A tyrosine on a surface loop is the landmark of this site on the glutaredoxin-like protein of the pigeon, Columba livia. The site also takes in a histidine and a glutamine on another loop, and a leucine and a glutamate on a helix.

Target sequence: MVLCFLSRTLQLGRYSCSPLGRHLCSTSTNKPVLTLFTKKPCPLCDEAMEVLEPYKKRFVLQEVDITLPENSAWYDKYKYDIPVFHLNGKFLMKHQVDIQKFEDQLMKLELQDDGNQ

Starting binder: SNRLRAEMARIVDEMERELKEFTRQAAGKDPAIAEEGLRVAIMLYNRAQQLLDEARADPDASEEELEDMLRYSFNAHSQLRSYRAMVLRILQ

Predicted structure:
């Protein structure tokens, strides 16, 4: 099953569906990207993600393990502050989920997507 | 090692002192004071968790040292949860 690899390279920042494969349709969304800076184990990160569970369909989660060698700058910056969240690459919140701030920012981004209809 | 355990004990003691003071000041219901206390508690908890992770990775750590550090970790987490619950009650 190699069709997934070829179609993955054709999606540059937008979603698309290929008639040749099922796995191609799930990678392109207008959903914001929520980045969680974390480590293994991180009990506070687990607690934070439980709070965010009701919102899971409204964002794409990306985890950054700050202990990996390629992430040493993030480790130095965030090692005592995890969990830390960025939304679309911009710092959002740290230590715990601020659900009001998260929901406000999520709604702003969603309204921006709908503003041209 | 004995160094990691001793440092973790100091963090748990510091956390107790800091959170007692923030609890006393939170009686004034200033949200900024309550938020600062939560920030301090989380930073201290994360320092404690880092020490536990280091001890778990240390092949020379004794079972007794790891048990002590697990108790310290439970204590730190309990202190954080109790403080967070108090803040929520005061500020709602």
């Amino acid at each position: 099953m190699v069709l997934c690899f070829l179609s993955r390279t054709l999606q540059l920042g937008r979603y698309s569906c290929s008639p040749l494969g099922r796995h191609l349709c799930s990678t392109s969304t207008n959903k914001p990207v929520l980045t969680l800076f974390t480590k293994k184990p991180c009990p506070l990160c687990d607690e934070a993600m439980e709070v965010l569970e009701p919102y899971k369909k409204r964002f794409v989660l990306q985890e950054v393990d700050i202990t990996l060698p390629e992430n040493s700058a993030w480790y130095d910056k965030y090692k005592y502050d995890i969990p830390v969240f960025h939304l679309n690459g911009k710092f959002l919140m740290k230590h715990q989920v601020d659900i009001q701030k998260f929901e406000d920012q999520l709604m702003k981004l969603e309204l921006q997507d709908d503003g041209n209809q | 090692s004995n160094r990691l355990r001793a440092e973790m004990a100091r963090i748990v003691d510091e956390m107790e002192r800091e959170l007692k003071e923030f609890t006393r000041q939170a009686a004034g219901k200033d949200p900024a004071i309550a938020e600062e206390g939560l920030r301090v508690a989380i930073m201290l908890y994360n320092r404690a968790q880092q020490l536990l992770d280091e001890a778990r990775a240390d092949p020379d750590a004794s079972e007794e040292e790891l048990e002590d550090m697990l108790r310290y970790s439970f204590n730190a987490h309990s202190q954080l949860r109790s403080y967070r619950a108090m803040v929520l009650r005061i500020l709602q």

That tyrosine is the target's Tyr80, and the binder, a 92-residue minibinder, meets the site with its second and third helices. All structures and outcomes here are computed by a structure prediction model, not measured, so real binding may differ. Each candidate adds binder mutations to the working design, the best so far, and is compared with it.

## Candidate 1

Is I42R predicted to hurt or help binding to the target?

Prediction: It hurts badly. The binder's Ile42, on helix 2, rests against the target's His95, but with arginine there the model finds no reliable binding arrangement. A charged group is probably hard to accommodate in this snug spot. Ile42 stays.

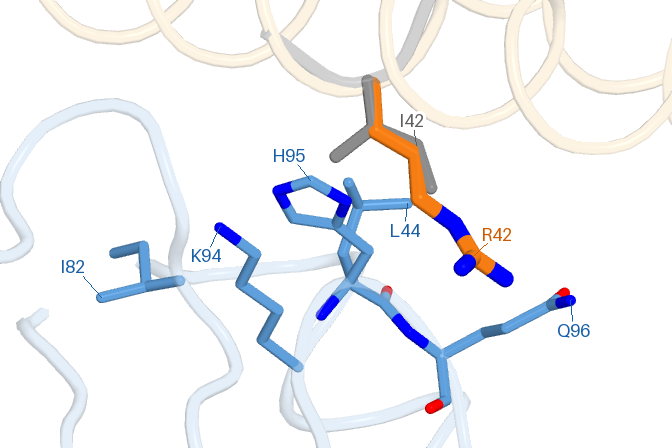
I42R laid onto the earlier design's pose near target Leu44, His95 and Gln96, with the old side chain gray, the new one orange and target residues blue. These views use one predicted model apiece and draw its polar contacts as dashes; the text follows the consensus of the predictions, so the two can differ.

## Candidate 2

Is predicted binding preserved, improved or reduced following M43L?

Prediction: Reduced. The binder's Met43, on helix 2, only grazes the target's Tyr80 and Asp81, yet the leucine version cannot be placed with confidence. Such light contacts do not explain the loss, though branched leucine may fit less easily than flexible methionine. Met43 is kept.

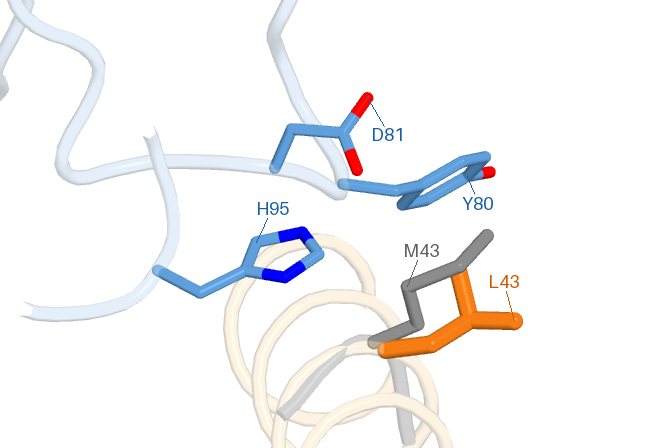
M43L beside target Tyr80, Asp81 and His95.

## Candidate 3

What does A26V do to the modelled strength of the complex?

Prediction: It strengthens it. Position 26 lies on the binder's helix 1, where neither alanine nor valine holds a lasting contact with the target. Any benefit is presumably indirect, perhaps through the binder's own packing. A26V enters the working design.

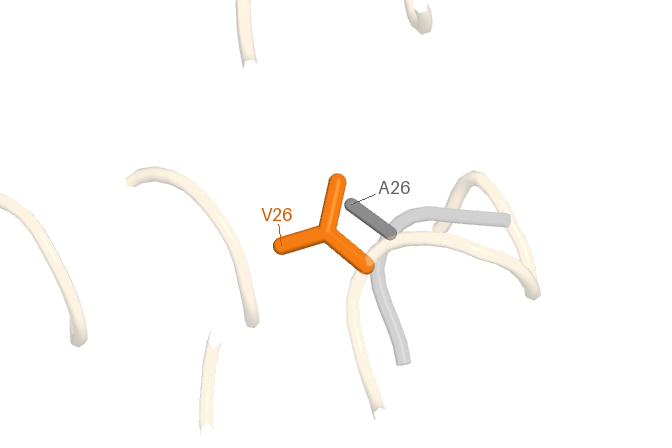
A26V, with no target residue close enough to be drawn.

## Candidate 4

Do R39S, R47K and R56W together give better predicted affinity than the working design has?

Prediction: Yes, better affinity. All three sit on the binder's helix 2. Arg39 lay against the target's His95, which serine only brushes. Lys47 leans on the target's Tyr80 as arginine did, and Trp56 gives up a faint contact with the target's Pro41. These contacts offer no clear reason for the gain, and no single mutation can be credited. All three are carried forward.

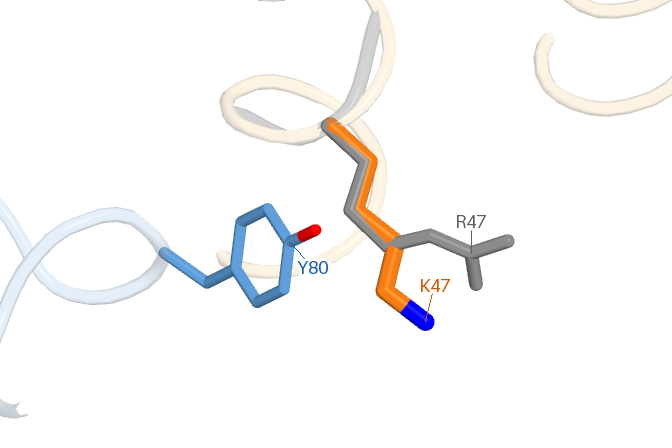
R47K beside target Tyr80.

## Candidate 5

Is I42Y expected to do anything to binding at all?

Prediction: Not really, it's neutral. The binder's Ile42 now touches the target's Leu44 and His95, and tyrosine keeps both while reaching Gln96. The binder's Arg84 comes to rest on Gln96 but loses a hydrogen bond to the His95 backbone, and the binder's Leu38 leaves Gln96. Gains and losses seem to cancel. Since a large ring fits, arginine's earlier trouble was more likely charge than size. Ile42 remains.

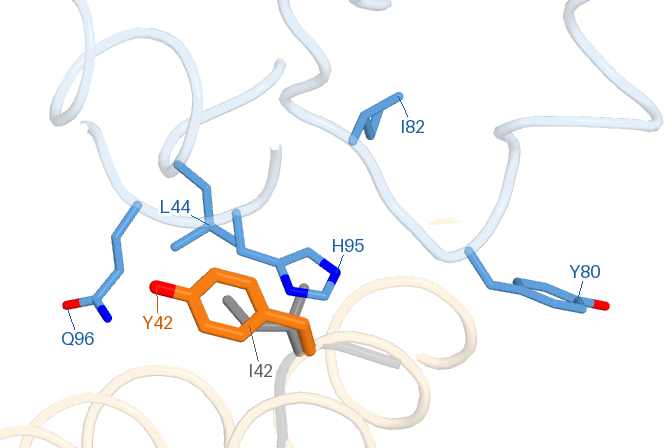
I42Y among target Leu44, Ile82, His95 and Gln96.

## Candidate 6

Should N46D, K47R and R84M together hurt or help binding in the model?

Prediction: They hurt severely, and no dependable pose emerges. On helix 2, the binder's Asn46 hydrogen-bonds to the backbone of the target's Tyr80 and Ile82, while Lys47 lies along Tyr80. On helix 3, Arg84 forms a salt bridge with the target's Glu47 and hydrogen bonds with Gln96 and the His95 backbone. Aspartate lacks asparagine's hydrogen-bond donor and methionine lacks arginine's charge, so both are suspects, though neither is isolated. The set is dropped.

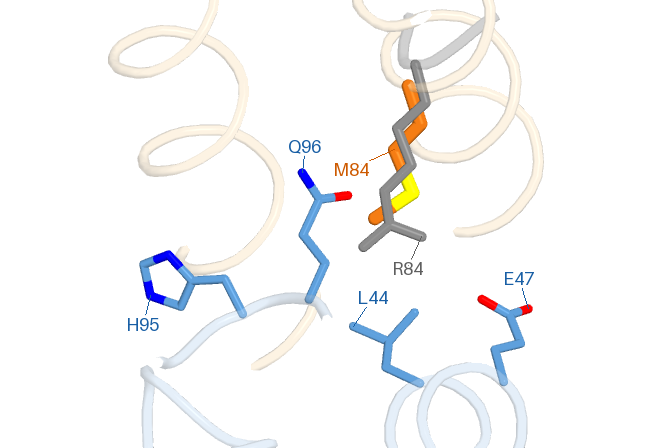
R84M laid onto the earlier design's pose, with target Leu44, Glu47, His95 and Gln96.

## Candidate 7

Following Q50F, is computed binding preserved, improved or reduced?

Prediction: Improved. The binder's Gln50, on helix 2, makes a hydrogen bond to the target's Tyr75. Phenylalanine trades it for packing against the target's Lys39, Tyr75, Lys79 and Tyr80. Two tyrosine rings and the hydrocarbon stems of two lysines make a largely nonpolar cradle, which plausibly suits an aromatic ring. Q50F joins the working design.

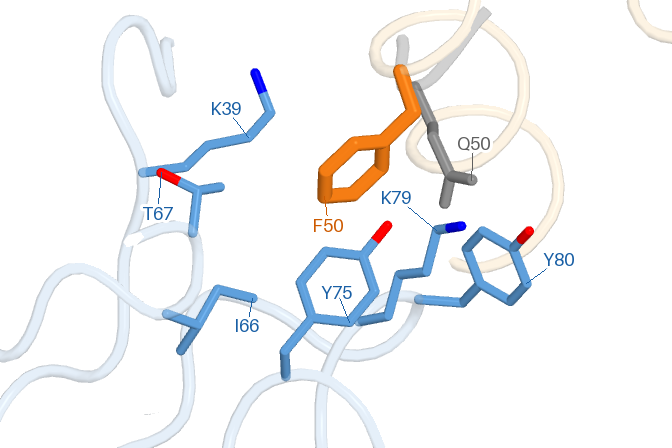
Q50F among target Lys39, Tyr75, Lys79 and Tyr80.

## Candidate 8

What is F50R predicted to do to the strength of the complex?

Prediction: It weakens it. Arginine restores a hydrogen bond to the target's Tyr75 and still touches Tyr80, but loses the ring's packing on Lys39 and Lys79. It also brings positive charge near those lysines. As with glutamine, a hydrogen bond seems poor payment for the lost packing. Phe50 stays.

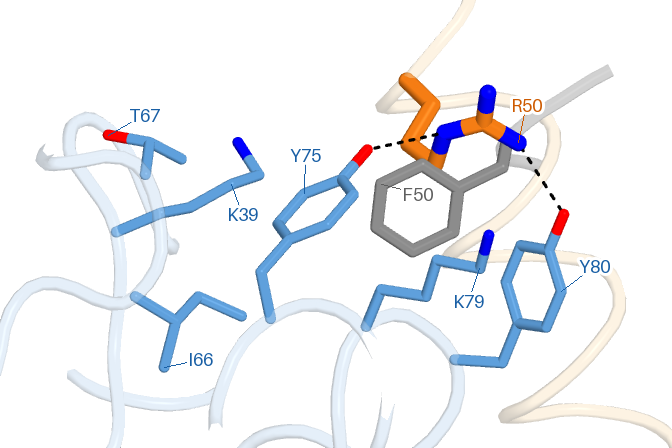
F50R with target Lys39, Tyr75, Lys79 and Tyr80.

## Candidate 9

Does L80K give the binder better modelled affinity than the working design has?

Prediction: No, far poorer affinity. The binder's Leu80, on helix 3, sits against the target's Leu44. Lysine still reaches that leucine, but the binder's Arg81 loses its salt bridge to the target's Glu47, and Arg84 its bond to the His95 backbone. A charge on this greasy patch may unsettle the polar contacts around it. Leu80 is retained.

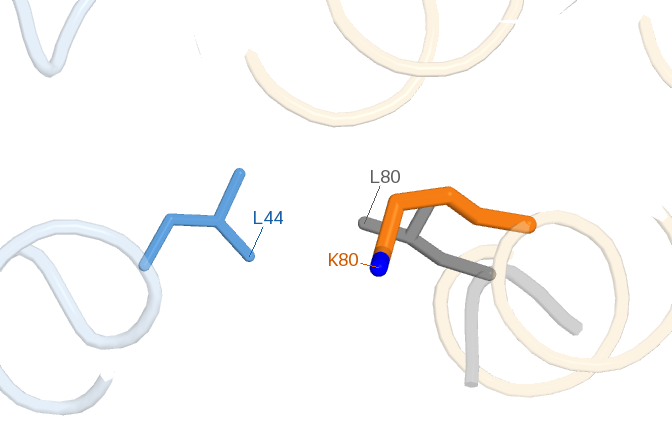
L80K against target Leu44.

## Candidate 10

Does N46E do anything to predicted binding at all?

Prediction: Yes, it weakens it greatly. The binder's Asn46 nestles against the target's Tyr80 and bonds to the backbone there and at Ile82. With glutamate, the model settles on no convincing complex. Glutamate is longer, charged and unable to donate a hydrogen bond, so it probably cannot reproduce that grip. Asn46 stays.

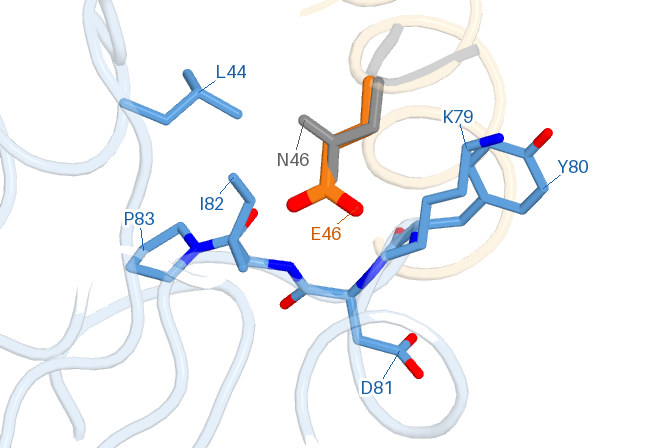
N46E laid onto the earlier design's pose, beside target Tyr80, Asp81 and Ile82.

## Candidate 11

Is F50Y expected to hurt or help binding to the target?

Prediction: Neither. Tyrosine keeps phenylalanine's packing on the target's Lys39, Tyr75, Lys79 and Tyr80, and adds a hydrogen bond to the Lys79 backbone. The ring appears to be what matters, and the new bond may only repay the cost of taking a hydroxyl out of water. The working design keeps Phe50.

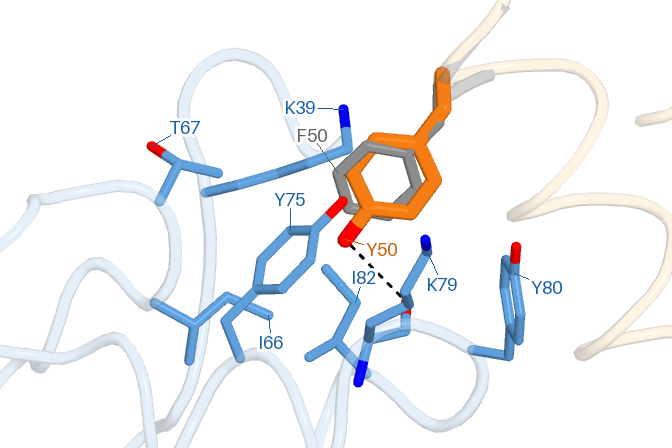
F50Y among target Lys39, Tyr75, Lys79 and Tyr80.

## Candidate 12

Is modelled binding preserved, improved or reduced following F50N, R81S and R84M?

Prediction: Sharply reduced, with no trustworthy pose. The mutations remove the ring cradled by the target's tyrosines and lysines, along with both helix 3 arginines that pair with the target's Glu47. Weakening two regions at once probably leaves too little to hold the binder, but the blame cannot be divided. None is adopted.

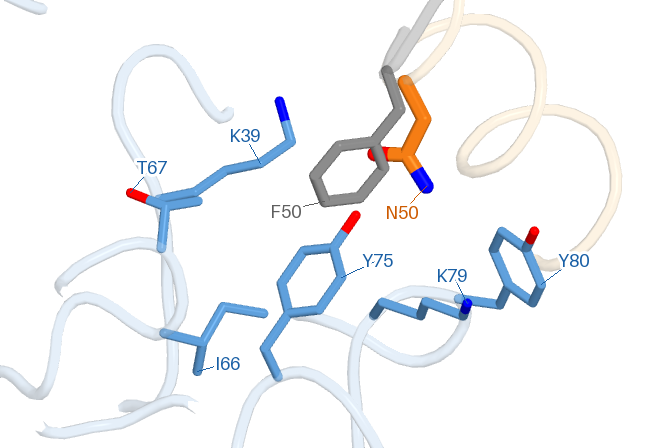
F50N with target Lys39, Tyr75, Lys79 and Tyr80.

## Candidate 13

What does R84L do to the computed strength of the complex?

Prediction: It weakens it. The binder's Arg84 links the target's Glu47, His95 and Gln96 through a salt bridge and hydrogen bonds, whereas leucine merely skims Gln96. Made alone, this mutation suggests that the position needs arginine's reach and polar tip. Arg84 remains.

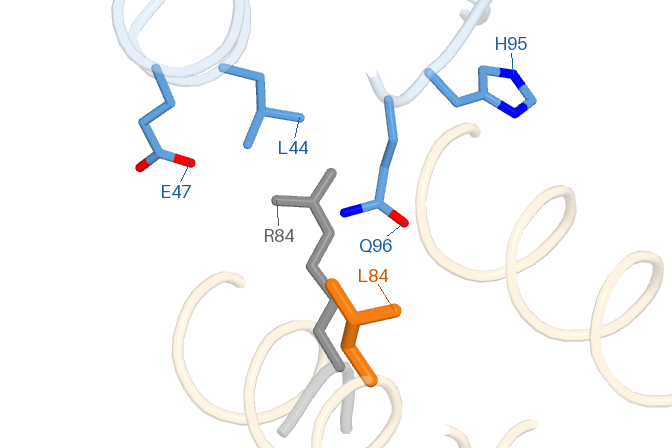
R84L near target Glu47, His95 and Gln96.

## Candidate 14

Does L80S yield better predicted affinity than the working design?

Prediction: No, poorer affinity. Serine keeps no stable contact with the target's Leu44, and although the binder's Ile42 picks up that leucine, Arg84 loses its hydrogen bonds to the target's His95 and Gln96. Together with the lysine result, this points to a need for nonpolar bulk. The binder keeps Leu80.

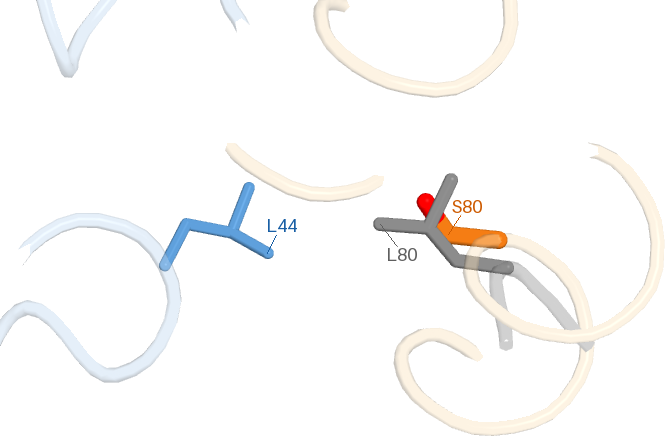
L80S opposite target Leu44.

## Candidate 15

Are S39R, F50Q and R84Q together expected to do anything to binding?

Prediction: Yes, they weaken it greatly. The binder's Arg39 regains the target's His95. Gln50 hydrogen-bonds to the target's Tyr75 and Tyr80 but leaves both lysines, and Gln84 holds Gln96 but not Glu47 or His95. Losing the ring and the salt bridge would fit earlier results, though each mutation's share is unknown. All are discarded.

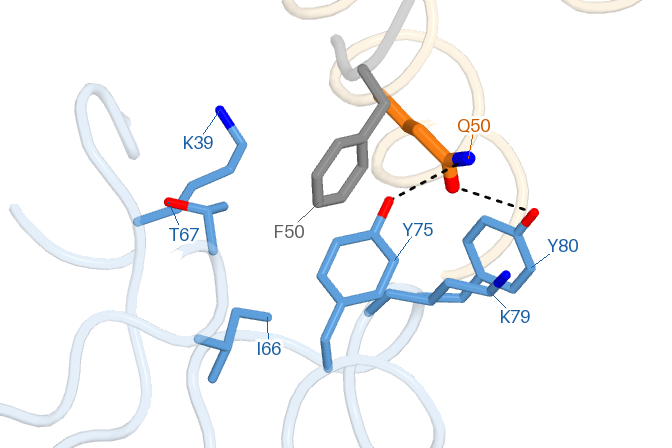
F50Q among target Lys39, Tyr75, Lys79 and Tyr80.

## Candidate 16

Does the model have K47Q hurting or helping binding?

Prediction: Neither. The binder's Gln47 lies along the target's Tyr80 as lysine does, so positive charge seems unnecessary here. The binder's Arg84 loses its bond to the His95 backbone at no evident cost, suggesting that this bond alone is dispensable. Lys47 stays.

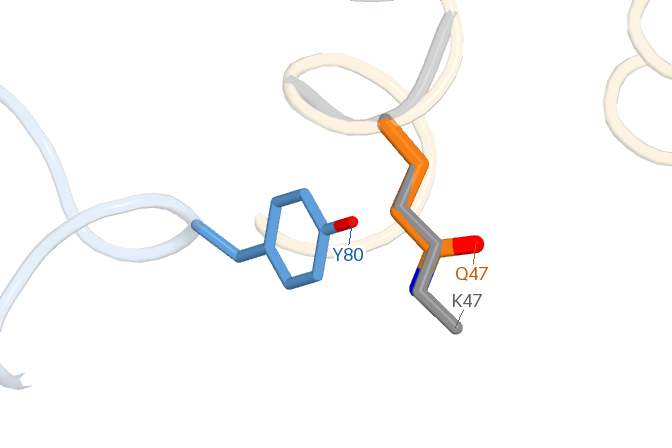
K47Q beside target Tyr80.

## Candidate 17

Is predicted binding preserved, improved or reduced by K47I?

Prediction: Greatly reduced. Isoleucine still touches the target's Tyr80, but the binder shifts. Its Leu38, His77 and Leu80 lose the target's Gln96, Glu47 and Leu44, respectively. Its Leu19 meets Leu44 instead, and its Glu16 lands on Pro43, close to the like charge of Glu47. Isoleucine, branched near the backbone, may not lie along the ring as lysine, arginine and glutamine can. Lys47 is kept.

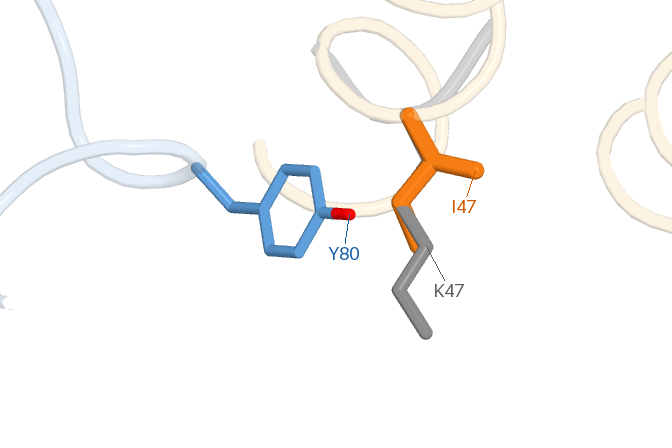
K47I beside target Tyr80.

## What the target wants

The best design overall is candidate 7, carrying A26V, R39S, R47K, R56W and Q50F. It is predicted to bind far better than the starting binder, with a confidently modelled interface.

Final binder: SNRLRAEMARIVDEMERELKEFTRQVAGKDPAIAEEGLSVAIMLYNKAQFLLDEAWADPDASEEELEDMLRYSFNAHSQLRSYRAMVLRILQ

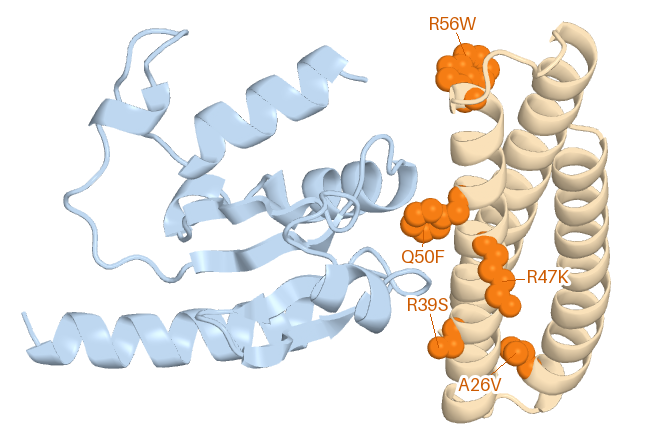
The final complex, with the target pale blue, the binder pale orange and the side chains that differ from the start as orange spheres.

Around the target's Tyr80, the predictions favor asparagine at binder position 46 to grip the loop backbone, and phenylalanine or tyrosine at 50 to sit among the tyrosines and lysines. They also prefer methionine to leucine at 43, and an unbranched, flexible side chain such as lysine or glutamine at 47.

Around the target's Leu44 and His95, they favor uncharged bulk, with leucine at binder position 80 and isoleucine or tyrosine at 42. Arginine at 84 ties this region to the target's Glu47. The binder's Arg81 and His77 also engage Glu47, while its Asp53 pairs with the target's Lys39, Tyr45 covers Leu44 and Leu38 meets Gln96, though none of these five is tested alone.

The predictions argue against acids at 46, positive charge at 42, 50 or 80, a small polar residue at 80, isoleucine at 47, and trading away either the ring at 50 or the arginine at 84.